Binder design against an acidic site on a DUF4178 protein

This site on a DUF4178 domain-containing protein from Bacteroidota posed a mixed chemical problem. Its strands and loops placed aromatic and aliphatic side chains among many carboxylates, so a binder had to cover greasy patches beside charges that are costly to bury. All structures and binding outcomes here were computed, and none was measured.

Target sequence: MGKKIKTEIIPLRGLTTIQFGDTTEQVEFLLGPPEETEVIDPIEEGGFPTLVYYYWDECITFFFNQSAEKPFLIAMETDDLKATLLDERIFKMKPDEIVSLMASQKLFDYEKETEDWGEVRYTWEEWNIDFYFDKNKLSVVNWSAILDAEGKVFIPDEPIRW

Starting 74-residue helical minibinder: MSLKERLRRRLRRMVYQQLKLYAQARGADSDARELYNQLRSNGLVDEIVERWAERFEDGDDRDLLERLLERRDR

Computed backbone of the complex, before any changes:
């Protein structure tokens, strides 16, 4: 059986079929119950707990803010080799190709950091997206919503188009 | 690389992600990278990662741990 959804990354919004702000019920309606769950304590006092949904077949992890009456989706992470961004198969790309792809969208400013364990992270803050490379091979992409001062998802008036 | 090292790598990525989201909620989103680096230099990222990792080591989460770090056909 193939995947229930395609990993079509839409920065600041989520996926084509599942968007930031969606409830756990909305995600489960499309994908069924998660294979595993976890609750992660906030890093510091005053933060919010994070409910994590794992979908192994879809190669996607969903992160929900659990401070509200209903948890709502705030971030995603994927290692789906078939994932696309701007209709490109990004897991086939080297770091320079990712930089060029983002530059094609006028996203020239990025931050590059080498982690102590050897992965290199490229971050475009404007799109709240991180690309992690292991020995020049894209290993994980993480992207998140923009949150307001109350921790709620702020959806742009217009979807990102390319 | 050992299973425990793979878990800690994943949890460190989650620390950075959570810091960005938390900083945005407090109106300080431009500082998340700086915050992460400060916590890392003071050993606090490691403390957070070990606190989170204890849930996997103390519980029935061995199968979850293996799935988080490595998919069986990859």

Each step made two swaps in the template, meaning the best binder so far. Swaps were carried forward only where stated.

1. S30G with L68Y left predicted affinity about the same. Binder loop position 30 had no steady target contact either way. In helix 4, Tyr68 gave up the leucine's packing against target Tyr54 and Trp56, suggesting that this contact was dispensable.

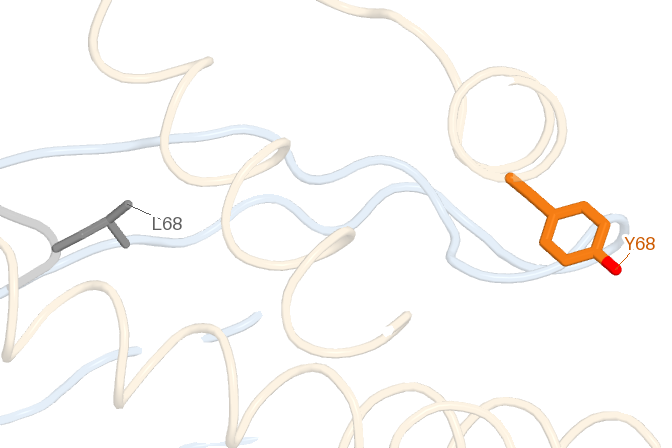
L68Y is shown with the old binder overlaid on the new pose, the old side chain gray and the new orange; target residues, blue elsewhere, are too distant to appear. Dashes in these pictures mark polar contacts in a single prediction; a bond that most other predictions lack is treated as absent in the text.

2. L19W with R26E gave a predicted loss. In helix 1, binder Leu19 had rested against target Ile43, and Arg26 had paired with target Glu44. The variant could not be placed reliably, so crowding and charge repulsion were only possible explanations.

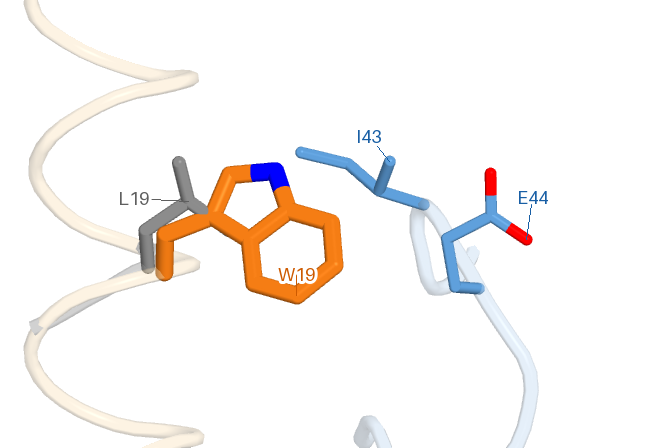
L19W is shown with target Ile43 and Glu44.

3. R26L with R55K raised predicted affinity, and both entered the template. Binder Leu26 packed against target Glu44 in place of a salt bridge, while loop residue 55 traded its bridge to target Glu38 for a hydrogen bond to the Val39 backbone. Exposed ion pairs often contribute little, which may have made these trades affordable.

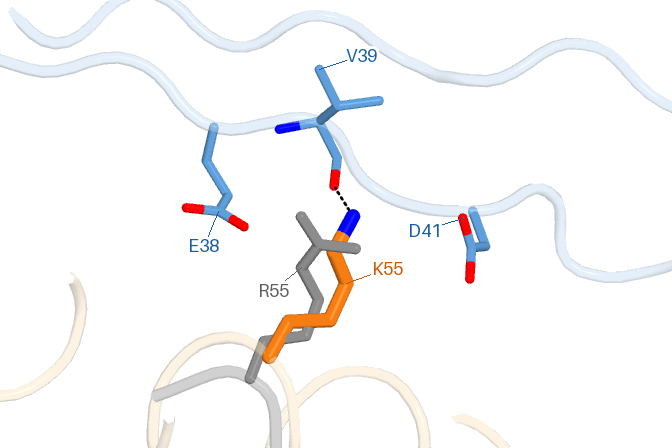
R55K is shown with target Glu38, Val39 and Asp41.

4. R9F with L65V lowered predicted affinity. In helix 1, binder Phe9 still lay against target Trp117 but could not replace the arginine's salt bridge to Asp134, a plausible cost. Binder position 65 had no stable contact before or after.

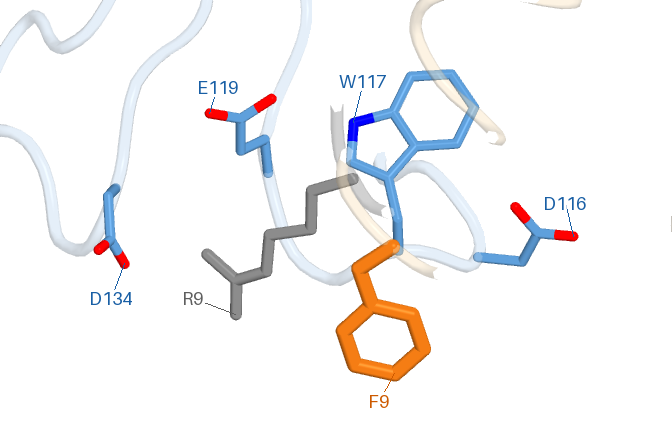
R9F is shown with target Asp116, Trp117, Glu119 and Asp134.

5. Q17M with Y22E, both in helix 1, brought a predicted gain and became the template. Binder Met17 kept contact with target Phe63 and Ala75 and replaced a hydrogen bond to Asn142 with packing, plausibly suiting this largely nonpolar patch. Binder residue 22 left target Asn65 and Leu147 to lie against Pro42, Ile43, Gly47 and Phe48. Its new hydrogen bonds to the target backbone at Ile43 and Glu44 may have outweighed Glu44's nearby negative charge.

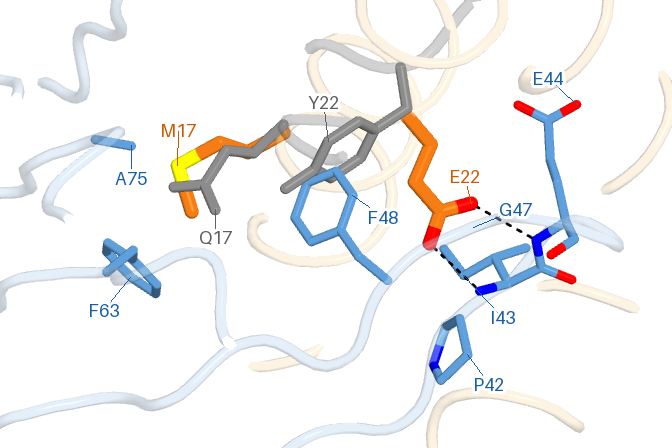
Y22E and Q17M are shown with target Pro42, Ile43, Glu44, Gly47, Phe48, Phe63 and Ala75.

6. R9N with E22V caused a large predicted loss. Binder Asn9 still touched target Trp117, but the bridges to Glu119 and Asp134 disappeared. Binder Val22 retained packing with target Gly47 and Phe48 but could not hydrogen-bond to the loop. Either swap could have been responsible.

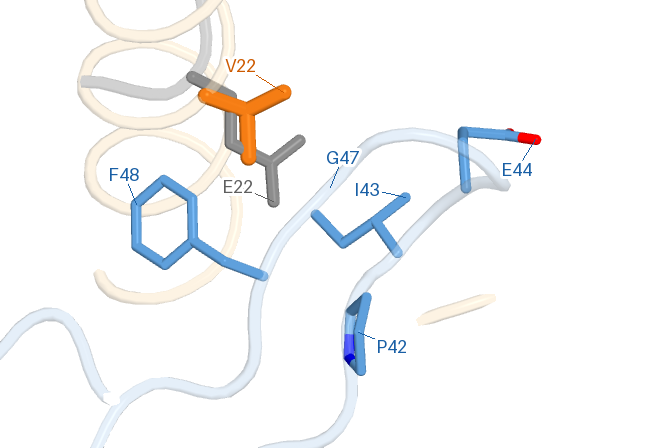
E22V is shown with target Pro42, Ile43, Glu44, Gly47 and Phe48.

7. R67N with R72S, both in helix 4, was neutral in the predictions. Binder residue 67 exchanged a salt bridge to target Glu36 for packing against Trp56, and binder residue 72 lost only glancing contacts. Neither arginine appeared essential.

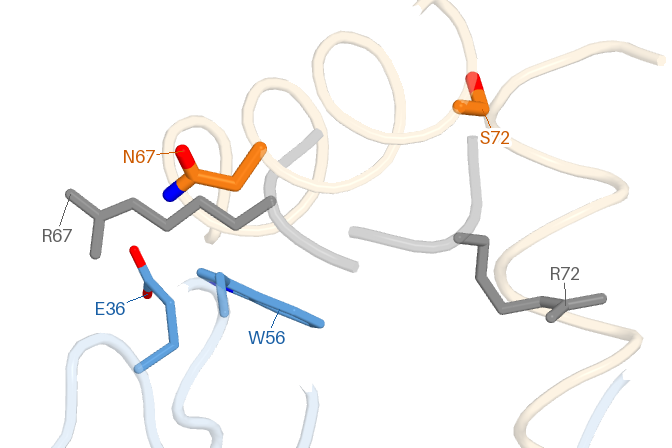
R72S and R67N are shown with target Glu36 and Trp56, the old binder overlaid on the new pose.

8. After R9K with E22D, predicted affinity was lower. Binder Lys9 reproduced the arginine's contacts. Asp22 kept the backbone hydrogen bonds but lost target Gly47 and Phe48, while binder Leu21 lost target Phe48 and Ser144. Glutamate's extra methylene may have allowed bonding and packing at once.

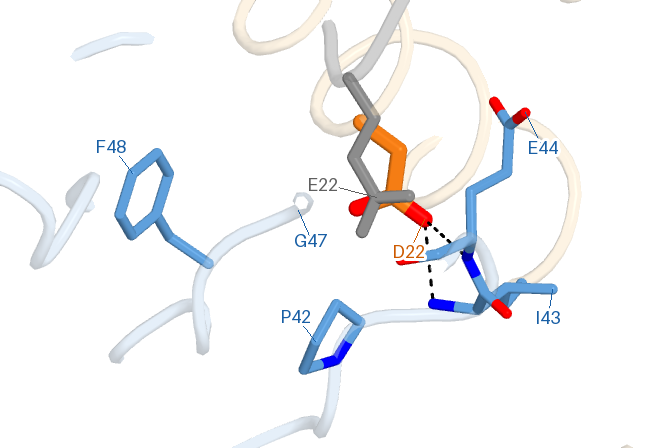
E22D is shown with target Pro42, Ile43, Glu44, Gly47 and Phe48.

9. R10N with Y16N produced a large predicted loss. In helix 1, binder residue 10 lost its hydrogen bond to target Thr61 and its bridge to Glu77. Binder Tyr16 had covered target Arg121 and Asp130, whereas asparagine only grazed the surface. Both replacements were probably too short.

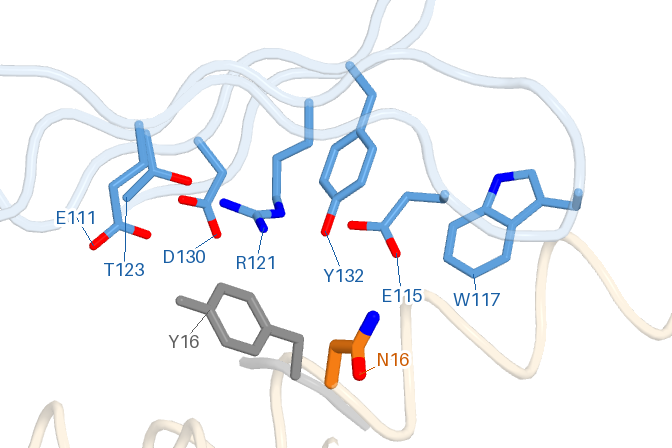
Y16N is shown with target residues including Glu115, Trp117, Arg121, Asp130 and Tyr132.

10. M14S with R72L yielded a predicted gain, and both were kept. In helix 1, binder Met14 had packed against target Tyr54 and Phe63, while serine merely brushed Ile40 and Phe63. Binder Leu72 made no steady contact, and Arg10 lost its polar partners. The contacts did not explain this gain.

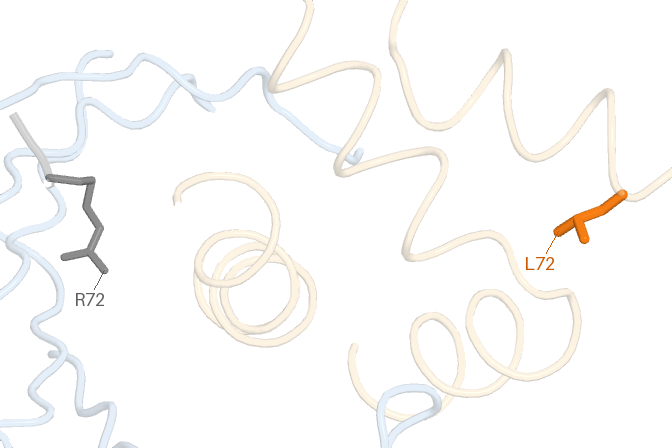
R72L is shown with the old binder overlaid on the new pose and no target residue in range.

11. L7V with E22M left predicted affinity much lower. In helix 1, the shorter binder Val7 no longer reached target Trp56. Binder Met22 touched target Glu44 and Gly47 but lost the backbone hydrogen bonds and Phe48 packing, suggesting that length alone could not replace glutamate.

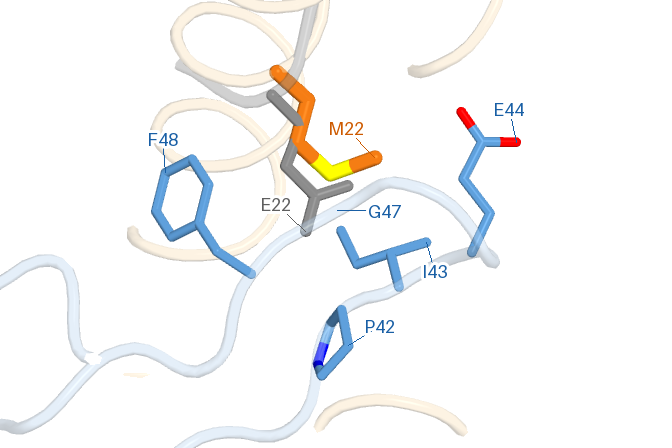
E22M is shown with target Pro42, Ile43, Glu44, Gly47 and Phe48.

12. L19Q with A25L led to a large predicted loss. Binder Gln19 kept contact with target Ile43 but not Glu44. Further along helix 1, Ala25 had sat against target Phe48, whereas leucine only skimmed it and the surrounding loops. The binder shifted, perhaps because leucine was too bulky.

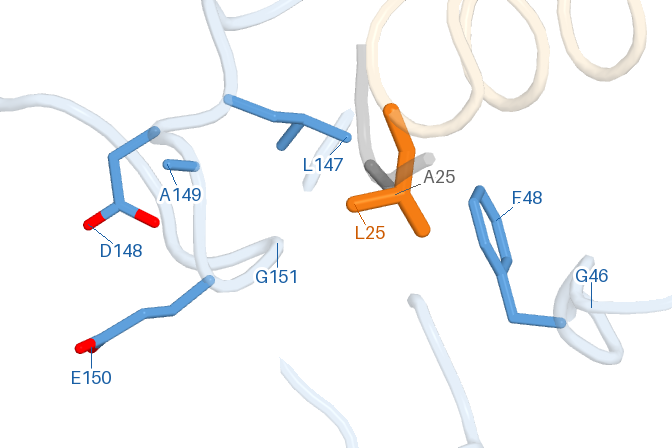
A25L is shown with target Gly46, Phe48 and Leu147 through Gly151.

13. L35W with L65I made no appreciable difference to predicted affinity. In helix 2, binder Trp35 lay against target Glu44 as leucine had, so the larger ring found no new partner. Binder position 65 again lacked a steady contact.

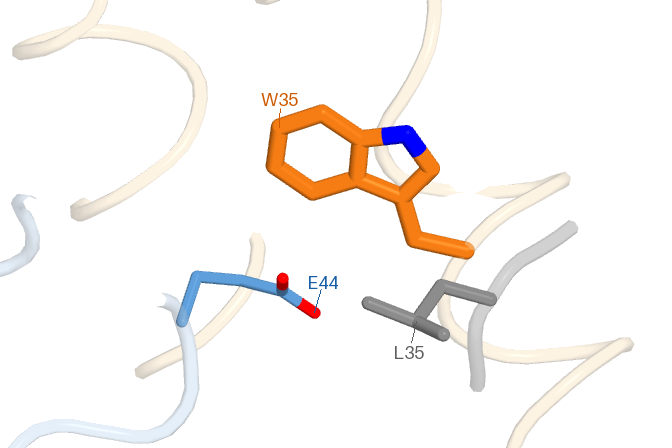
L35W is shown with target Glu44.

14. With L3K and A25V, predicted affinity was higher, and the pair joined the template. Binder Lys3, early in helix 1, only brushed target Glu36. Val25 preserved packing against target Phe48, and binder Tyr16 gained a hydrogen bond to target Glu111. Valine may have filled a space too tight for leucine, though lysine's charge could also have helped.

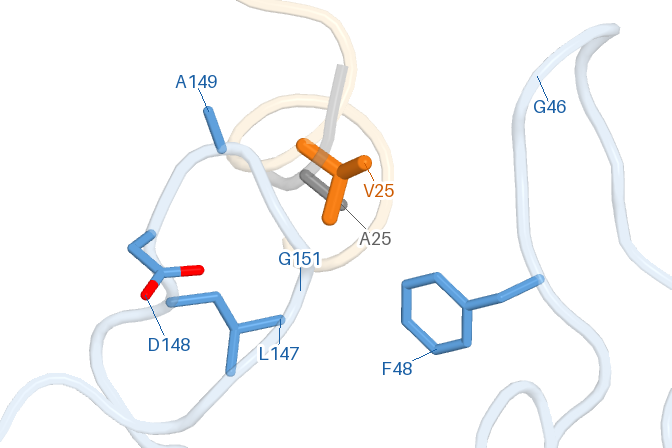
A25V is shown with target Gly46, Phe48, Leu147, Asp148, Ala149 and Gly151.

15. L64H with R67N resulted in a predicted loss. In helix 4, binder residue 64 went from grazing target Pro42 and Ile43 to hydrogen-bonding with Glu36, while binder position 67 stayed unengaged. Binder Leu7 lost target Tyr54 and Trp56, which may have outweighed that bond and the salt bridges regained by binder Arg9.

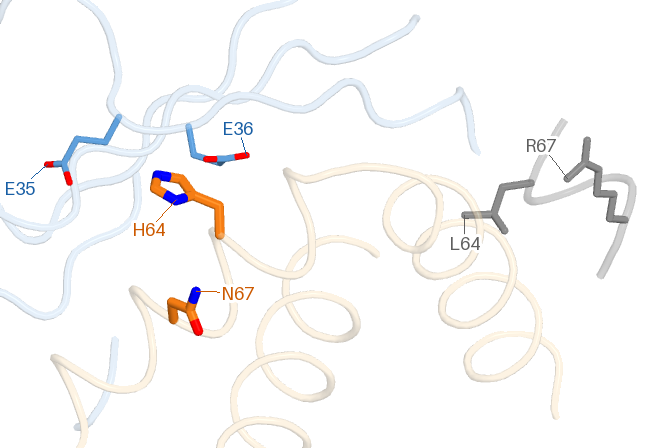
L64H and R67N are shown with target Glu35 and Glu36, the old binder overlaid on the new pose.

16. R6L with R40E reduced predicted affinity. Binder position 6 had no lasting contact in either form. In helix 2, Arg40 had bridged target Glu113 and Glu115, whereas glutamate ended up near target Asp116 in a shifted pose. Reversing the charge beside this acidic stretch was the likelier cause.

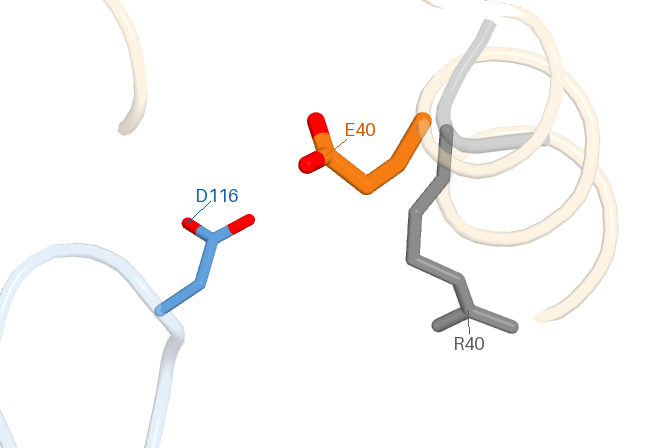
R40E is shown with target Asp116, the old binder overlaid on the new pose.

17. L26Q with R62F gave a large predicted loss. Binder residue 26 traded packing against target Glu44 and Gly46 for a hydrogen bond to the Glu45 backbone. Binder loop residue 62 lost its faint contact with target Glu45. Farther away, binder Leu7 lost its aromatic partners and Arg10 its bridge to target Asp79, so the cost may have been spread across the interface.

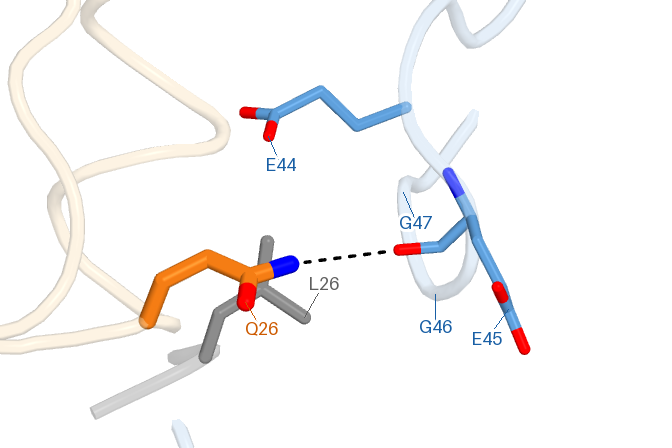
L26Q is shown with target Glu44, Glu45, Gly46 and Gly47.

The best design came from step 14. It carried L3K, M14S, Q17M, Y22E, A25V, R26L, R55K and R72L, with a confidently modelled interface and a large predicted gain over the start.

Final sequence: MSKKERLRRRLRRSVYMQLKLEAQVLGADSDARELYNQLRSNGLVDEIVERWAEKFEDGDDRDLLERLLERLDR

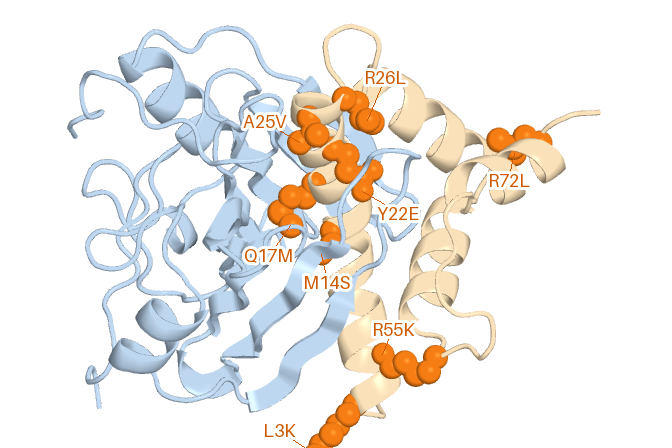
The final complex is shown with the target pale blue, the binder pale orange and the side chains changed from the start as orange spheres.

Because swaps came in pairs, individual preferences remained inferences. The predictions favored an interface carried by binder helix 1, with nonpolar side chains on the target's greasy patches: Leu7 on target Tyr54 and Trp56, Met17 on target Phe63 and Ala75, Leu19 on target Ile43, and Leu21 and a compact Val25 on target Phe48. Along the target loop from Pro42 to Phe48, they favored binder Leu26 for packing and Glu22 for both packing and backbone hydrogen bonds. They also favored keeping the binder's aromatic Tyr16 against target Arg121 and its positive Arg40 beside target Glu113 and Glu115.

The binder changes to avoid, judging by the predicted losses, were shortening residues 7, 10 or 16, replacing Glu22 with a shorter or nonpolar residue, putting leucine at 25, making 19 or 26 polar, and placing an acid at 40.